The target was a DUF4115 domain-containing protein from the Burkholderia cepacia complex.

Target sequence: MAAGQSMIELKVKQDCWFSVRDKNGKELFSALVRAGETKQVAGDGPFKVTIGNKAGLDTVAFDGKPVDPAKYSAARGNVARFTLP

Starting antibody Fv, numbered sequentially along each chain: VH: EVQLVESGGGLVQPGGSLRLSCAASGFTSTLYIDVWVRQAPGKGLEWVAFIFFDDDEKYYADTMKGRFTISRDNSKNTLYLQMNSLRAEDTAVYYCTRFPFGNPTEYVWGQGTLVTVSS VL: DIQMTQSPSSLSASVGDRVTITCSASSSVHEIYWYQQKPGKSPKPWIYRTSTLYSGVPSRFSGSGSGTDFTLTISSLQPEDFATYYCQHFSVDSPTFGQGTKVEIK

Backbone model:
């Protein structure tokens, strides 16, 4: 992780699609994260984050601090779209 | 065995409407993206619309926005594309595809259904 | 949106030749997919996650690359490999295809 970058950490209890784009729209990650895995993505924020199957989400952390669940639970349906920070 | 079957294509006049159907069967994955893709004669593949594994969010290519509507009926395991205000440039074979997140080996294409828009 | 550009648009080669098709993304992508399409048929999934062959795909095919630059290689072209090959970046935002590369056998 380069100096000045931020870290997003995703923990899932079911398989979830995890997609992260940086401030310039560059795709840093877009793939399935399997149940029980932890995925970390580093980059230059702000980030656009999409999580498919949000019901399978355990936790999201940003720079080591838990993200308030309201940030990713506010949307209807089973897809979460939000920005970080 | 996974299968997608498109139907509803045909000949239609400019300004007309058609509703395409895509019946899905045999899939074990519950996490997927359904996409309509078209191919004009002699041309490449062009995505038209897609829908995430529930009806929560729908996406359209810029050129189809406002004229086409993607939807899904989960009780029939069927994907739809409502096409309105059809133009000659909409003439193409329309395919449905399903990308199951958890099992990309179940990723299949239907055989396609031909839409011809002409006077 | 991310654009996918294939090169070349078409090529002719002899049986036994090594063939390389490139696919360039307008910005960095995590992984791509390849499809084979024969005239009058629907596209067939060919390579997923950049480098993994679908079942039944001959081992003479390979995929590689990362970031913005990806390749499909046929190590020894066979007559049945005549087809158009498409690359695709697949994301929840836009499932974008390259314009295709037509491979013809001399």
């Amino acid at each position: 992780m380069a100096a000045g970058q931020s870290m997003i950490e995703l923990k899932v209890k079911q398989d979830c699609w995890f997609s992260v784009r940086d401030k310039n729209g560059k795709e840093l990650f877009s793939a399935l994260v399997r149940a029980g895995e932890t995925k970390q993505v580093a980059g230059d924020g702000p980030f656009k984050v999409t999580i498919g199957n949000k019901a399978g989400l355990d936790t999201v952390a940003f720079d080591g601090k838990p993200v308030d669940p309201a940030k990713y639970s506010a949307a209807r349906g089973n897809v979460a779209r939000f920005t970080l920070p | 065995e996974v299968q997608l079957v498109e139907s509803g294509g045909g000949l239609v006049q400019p300004g007309g409407s058609l509703r395409l159907s895509c019946a899905a069967s045999g899939f074990t994955s519950t996490l997927y993206i359904d996409v309509w893709v078209r191919q004009a004669p002699g041309k490449g593949l062009e995505w038209v619309a897609f829908i995430f594994f529930d009806d929560d969010e729908k996406y359209y290519a810029d050129t189809m926005k406002g004229r086409f509507t993607i939807s899904r009926d989960n009780s029939k395991n069927t994907l739809y594309l409502q096409m309105n205000s059809l133009r000659a440039e909409d003439t193409a074979v329309y395919y449905c595809t399903r990308f199951p997140f958890g099992n990309p080996t179940e990723y299949v294409w239907g055989q396609g259904t031909l839409v011809t828009v002409s006077s | 949106d991310i654009q996918m550009t294939q090169s070349p648009s078409s090529l002719s080669a002899s049986v036994g030749d090594r063939v390389t098709i490139t696919c360039s993304a307008s910005s960095s992508v995590h992984e791509i997919y390849w499809y084979q399409q024969k005239p009058g048929k629907s596209p067939k999934p060919w390579i997923y996650r950049t480098s993994t062959l679908y079942s039944g795909v001959p081992s003479r095919f390979s995929g590689s690359g990362s970031g913005t630059d990806f390749t499909l290689t046929i190590s020894s072209l066979q007559p049945e490999d005549f087809a158009t090959y498409y690359c695709q970046h697949f994301s929840v935002d836009s499932p974008t295809f390259g314009q295709g590369t037509k491979v013809e056998i001399k």

All structures and binding outcomes here came from computational prediction, not measurement.

## Round 1: Four positions

Heavy-chain G102T with light-chain S28P, E31P and F90Y sharply reduced predicted binding relative to the starting design. No reliable pose emerged. Light-chain Ser28 had formed a backbone hydrogen bond with the target's Glu27, while the other three residues only grazed the target. Proline cannot donate such a bond, a possible cost, but no single mutation could be blamed.

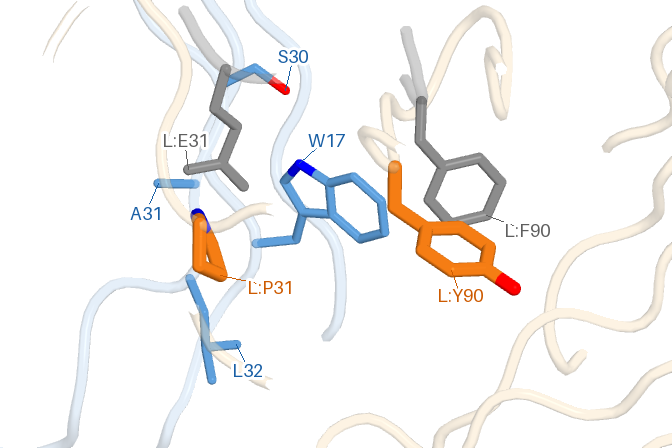
Light-chain F90Y and E31P near target Trp17, Ser30, Ala31 and Leu32, with old side chains gray, new ones orange and the target blue. Only one of the repeated predictions is pictured each time, with dashes for its possible hydrogen bonds; the discussion ignores those that don't recur across predictions.

## Round 2: A pair of histidines

The binder received heavy-chain F53H and light-chain V29H, and predicted binding suffered. Heavy-chain Phe53 had rested against target Gly52, Asn53 and Asn78, while light-chain Val29 brushed target Glu27. Polar histidines may have replaced these nonpolar residues poorly, though the variant's pose was too uncertain to tell.

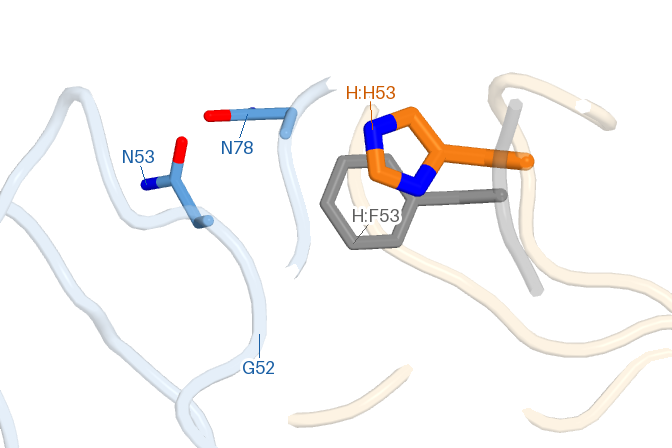
Heavy-chain F53H, overlaid on the earlier pose, beside target Gly52, Asn53 and Asn78.

## Round 3: Heavy-chain 54

Heavy-chain D54L, set against the best design so far, was predicted to bind far more weakly. Asp54 had hydrogen-bonded to the backbone of target Asn78. Leucine's side chain cannot do that, and no dependable pose remained, suggesting that this target loop favored a polar neighbor.

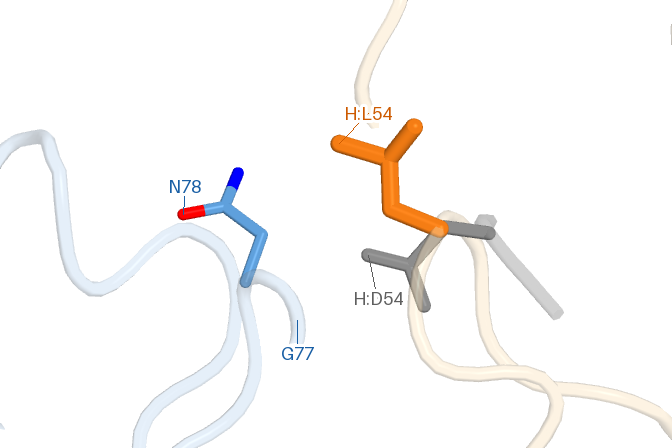
Heavy-chain D54L beside target Gly77 and Asn78.

## Round 4: Light-chain 30

Light-chain H30Q improved predicted binding and was carried forward. His30 had touched target Phe29 and Ser30, with a backbone hydrogen bond to Glu27. Gln30 instead lay against Phe29 and Ala31. Elsewhere, light-chain Arg49 and Ser91 gained hydrogen bonds to the target's Leu32 backbone and Glu27, respectively. Heavy-chain Asp55 formed a salt bridge with target Arg81, replacing those from heavy-chain Glu57 and light-chain Asp93. Flexible glutamine may have let the wider interface settle better.

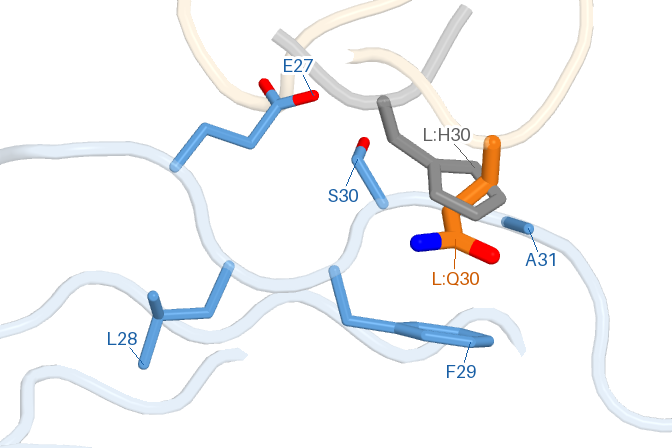
Light-chain H30Q along target residues Glu27 to Ala31.

## Round 5: Light-chain 91

The next mutation, light-chain S91N, impaired predicted binding. Asparagine kept serine's hydrogen bond to target Glu27, but light-chain Gln30 lost target Ala31 and light-chain Arg49 lost its bond to target Leu32. In this setting, the larger side chain may have nudged the light chain out of place.

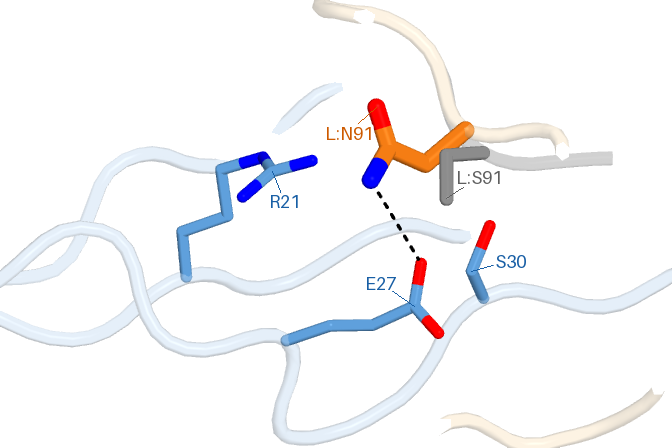
Light-chain S91N near target Arg21, Glu27 and Ser30.

## Round 6: Heavy-chain 53 to 55 and light-chain 90

A variant with heavy-chain F53I, D54P and D55K plus light-chain F90E was predicted to bind far worse, and had no trustworthy pose. Lysine put a positive charge where Asp55 had paired with target Arg81, proline removed the carboxylate beside target Asn78, and glutamate replaced a ring touching target Trp17. Any of these could have hurt.

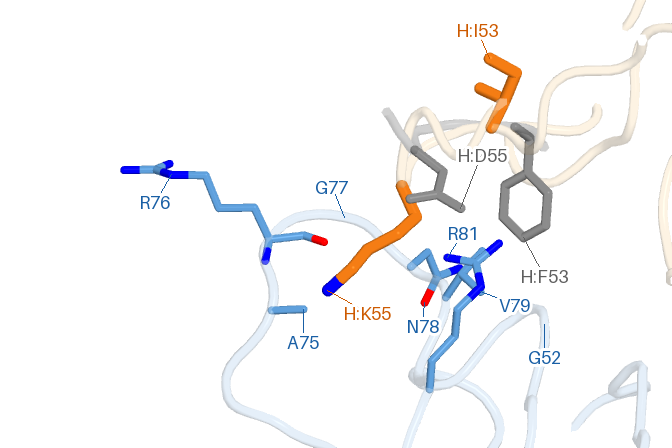
Heavy-chain D55K and F53I, overlaid on the earlier pose, near target Gly52 and Ala75 to Arg81.

## Round 7: A pair of valines

Heavy-chain L31V and Y59V together lowered predicted binding. In the first CDR, Val31 still reached target Asn53, but in the second, Val59 could not replace tyrosine's hydrogen bond to target Arg81. Heavy-chain Asp55 also lost its salt bridge there, although Glu57 regained one. Disruption around Arg81 was a plausible cause.

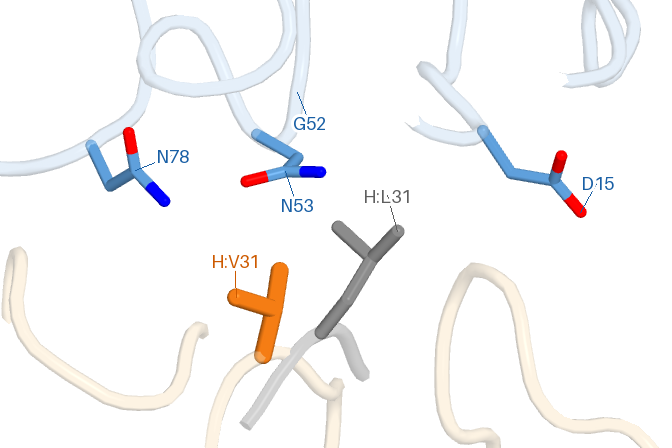
Heavy-chain L31V near target Asp15, Gly52, Asn53 and Asn78.

## Round 8: Both chains

The binder took on heavy-chain F52L and Y107H with light-chain Q30Y and S91N, and predicted binding weakened. The pose shifted. Heavy-chain residue 52 moved from target Val79 to Trp17, while residue 107 still had no steady contact. Light-chain Tyr30 kept glutamine's partners, but Asn91 lacked serine's bond to target Glu27. The salt bridge from heavy-chain Asp55 to target Arg81 again passed to Glu57.

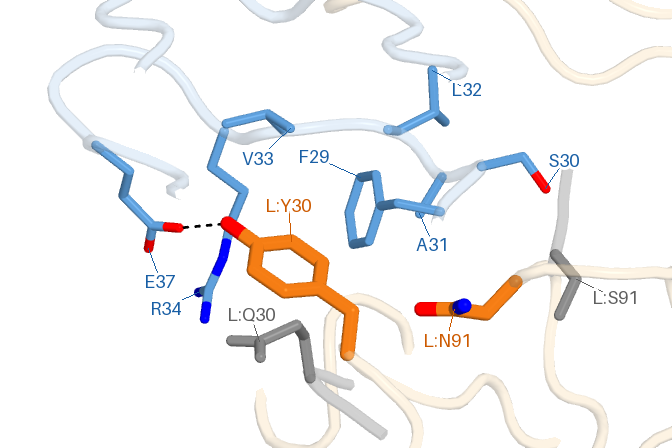
Light-chain Q30Y and S91N near target Phe29 to Arg34, with the old binder overlaid on the new pose.

## Round 9: Light-chain 49

With light-chain R49L, the binder was expected to hold less tightly than the best design so far. Arg49 had sat near the like-charged target Arg34, but it also hydrogen-bonded to the backbone of target Leu32. Leucine only skimmed both. The bond was apparently worth more than relief from repulsion.

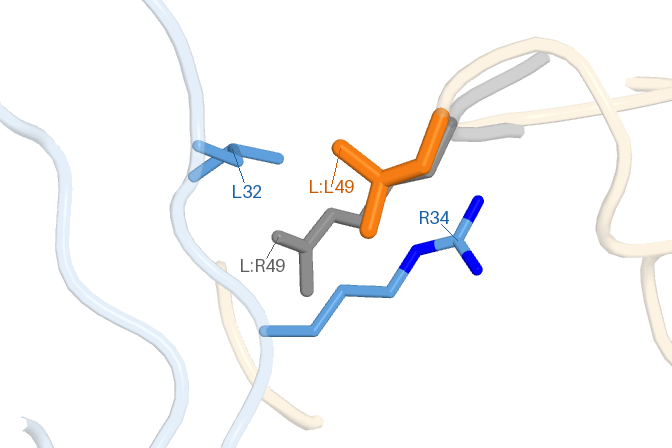
Light-chain R49L beside target Leu32 and Arg34, with the old binder overlaid on the new pose.

## Round 10: Heavy-chain 52 and 54

Heavy-chain F52W and D54E greatly improved predicted binding, and both were kept. Phe52 had touched target Val79, whereas the broader tryptophan also reached target Trp17 and Gly52. Glu54 preserved the negative charge and bonded to target Asn78 backbone to backbone. Heavy-chain Phe53 gave up target Gly52 and Val79, so tryptophan may have taken over that surface, though neither mutation was tested alone.

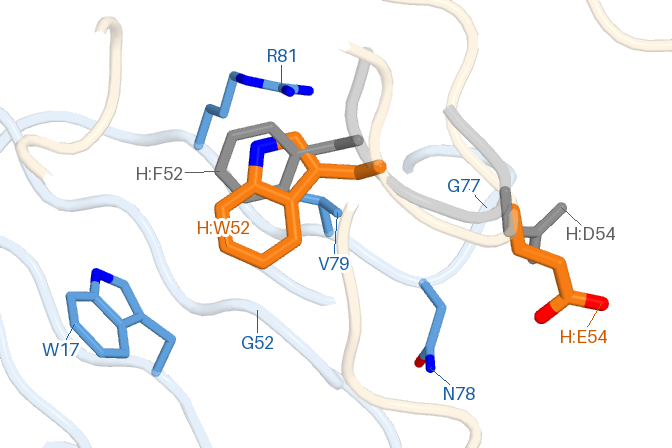
Heavy-chain F52W and D54E among target Trp17, Gly52, Gly77, Asn78, Val79 and Arg81.

## Round 11: Heavy-chain 55 and 101

Next came heavy-chain D55F and F101E, with a steep fall in predicted binding. No convincing pose was found. The pair removed Asp55's salt bridge to target Arg81 and put a charge where Phe101 had leaned on target Trp17. Either mismatch might have been enough.

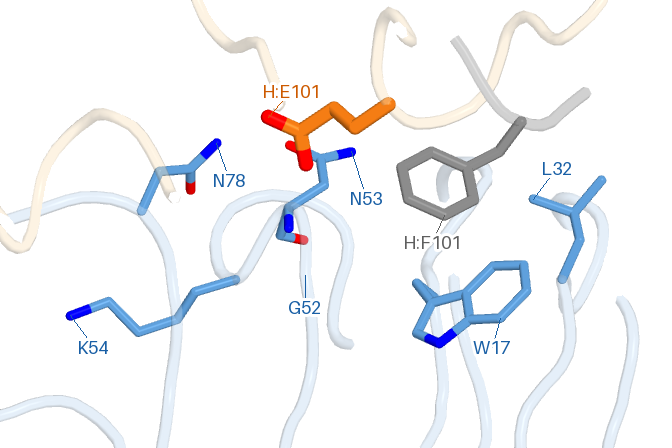
Heavy-chain F101E, overlaid on the earlier pose, near target Trp17, Leu32 and Asn53.

## Round 12: Heavy-chain 101 and three light-chain positions

Combining heavy-chain F101L with light-chain Q30T, S91N and P95L gave tighter predicted binding, and all four were carried forward. Heavy-chain Leu101 stayed against target Trp17, while light-chain residue 95 remained out of steady contact. Light-chain Thr30 traded glutamine's bond to the target's Leu28 backbone for bonds to Glu27 and the Ser30 backbone. Light-chain Asn91 retained serine's target partners, Arg21 and Glu27, and added bonds to Ser19 and Ser30.

S91N had hurt on its own, so its value probably depended on its surroundings, perhaps the shorter threonine. No mutation could be credited individually.

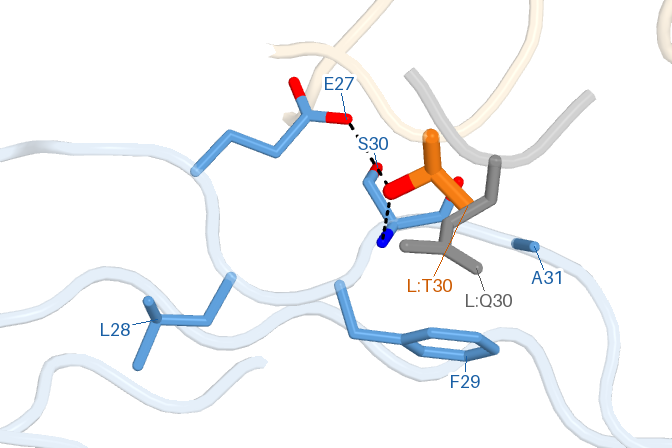
Light-chain Q30T along target residues Glu27 to Ala31.

## Round 13: Heavy-chain 31 and light-chain 90

Heavy-chain L31F with light-chain F90P greatly reduced predicted binding. Phe31 kept leucine's contacts with target Gly52 and Asn53 and added Trp17, which Pro90 also still touched. These local contacts did not explain the drop. Farther off, heavy-chain Trp52 lost target Thr50 and heavy-chain Asp55 lost target Arg76, hinting at a disturbed fit.

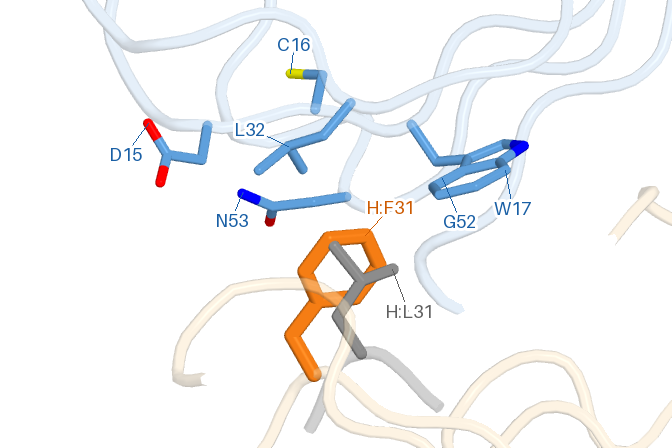
Heavy-chain L31F near target Asp15, Trp17, Gly52 and Asn53.

## Round 14: Heavy-chain 31 and 55

The heavy chain received L31H and D55H, and predicted binding was severely impaired. His31 gained a hydrogen bond to target Asn53, but His55 lost aspartate's hold on target Arg76, Val79 and Arg81. Heavy-chain Glu57 switched its salt bridge from Arg76 to Arg81. Losing an acid beside these target arginines seemed the likelier cause.

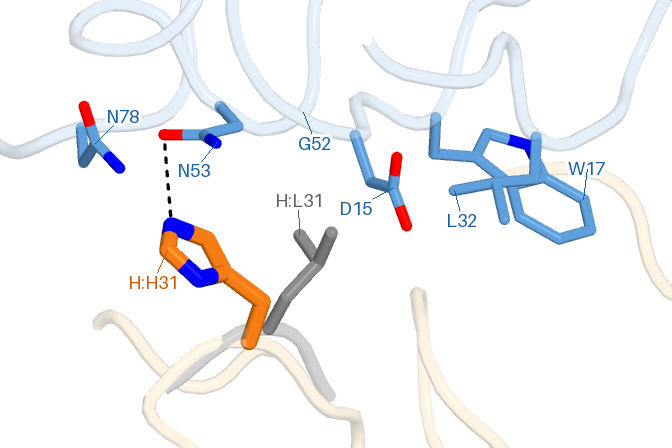
Heavy-chain L31H near target Asp15, Trp17, Gly52 and Asn53.

## Round 15: Heavy-chain 101 and light-chain 90

The variant with heavy-chain L101I and light-chain F90Q was predicted to bind far more weakly than the best design so far. Both original residues had pressed against target Trp17, and both replacements only grazed it. Isoleucine's earlier branching and glutamine's polarity may have left that ring poorly covered.

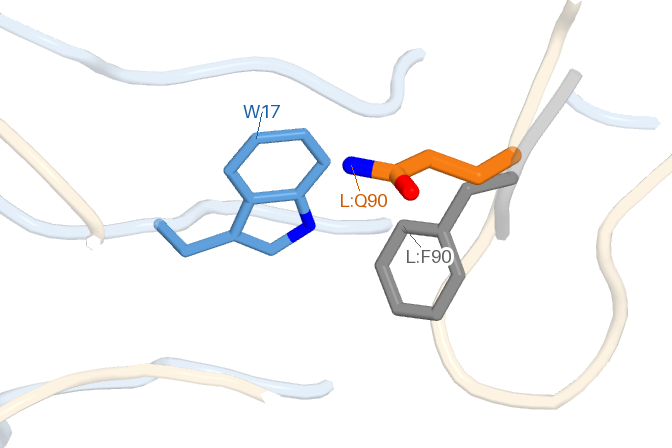
Light-chain F90Q beside target Trp17.

## The final design

The overall best came from round 12, carrying heavy-chain F52W, D54E and F101L with light-chain H30T, S91N and P95L. It was predicted to bind far better than the start, with a confidently modelled interface.

Final sequence: VH: EVQLVESGGGLVQPGGSLRLSCAASGFTSTLYIDVWVRQAPGKGLEWVAFIWFEDDEKYYADTMKGRFTISRDNSKNTLYLQMNSLRAEDTAVYYCTRFPLGNPTEYVWGQGTLVTVSS VL: DIQMTQSPSSLSASVGDRVTITCSASSSVTEIYWYQQKPGKSPKPWIYRTSTLYSGVPSRFSGSGSGTDFTLTISSLQPEDFATYYCQHFNVDSLTFGQGTKVEIK

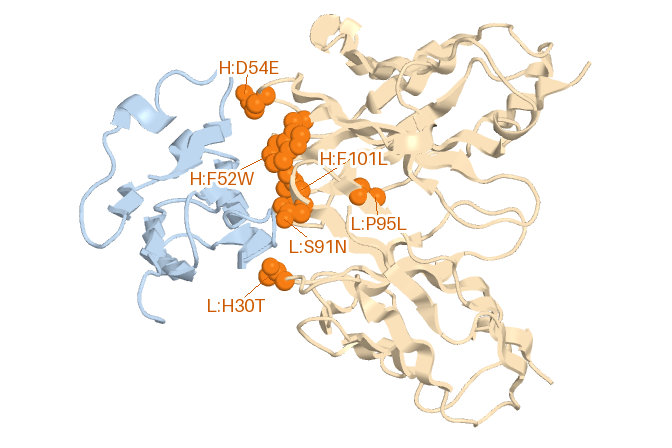
The final complex, with the target pale blue, the binder pale orange and side chains that differ from the start as orange spheres.

## What this target wants

The predictions favored nonpolar cover for target Trp17, supplied by heavy-chain Leu101 and light-chain Phe90, and a broad aromatic at heavy-chain 52 against target Thr50, Val79 and Arg81. The target's Arg76 to Arg81 stretch suited acids at heavy-chain 54, 55 and 57, with Tyr59 as a hydrogen-bond partner. Leucine remained the preferred choice at heavy-chain 31, beside target Asn53.

On the light chain, the predictions favored compact polar residues, Thr30 and Asn91 together, facing target Glu27 and Ser30. Arg49 stayed beside target Leu32, and Asp93 paired with target Arg21.

They disfavored leucine at heavy-chain 54 or light-chain 49. Variants that removed heavy-chain Asp55 or replaced light-chain Phe90 also consistently fared poorly, though those changes were only tested alongside others.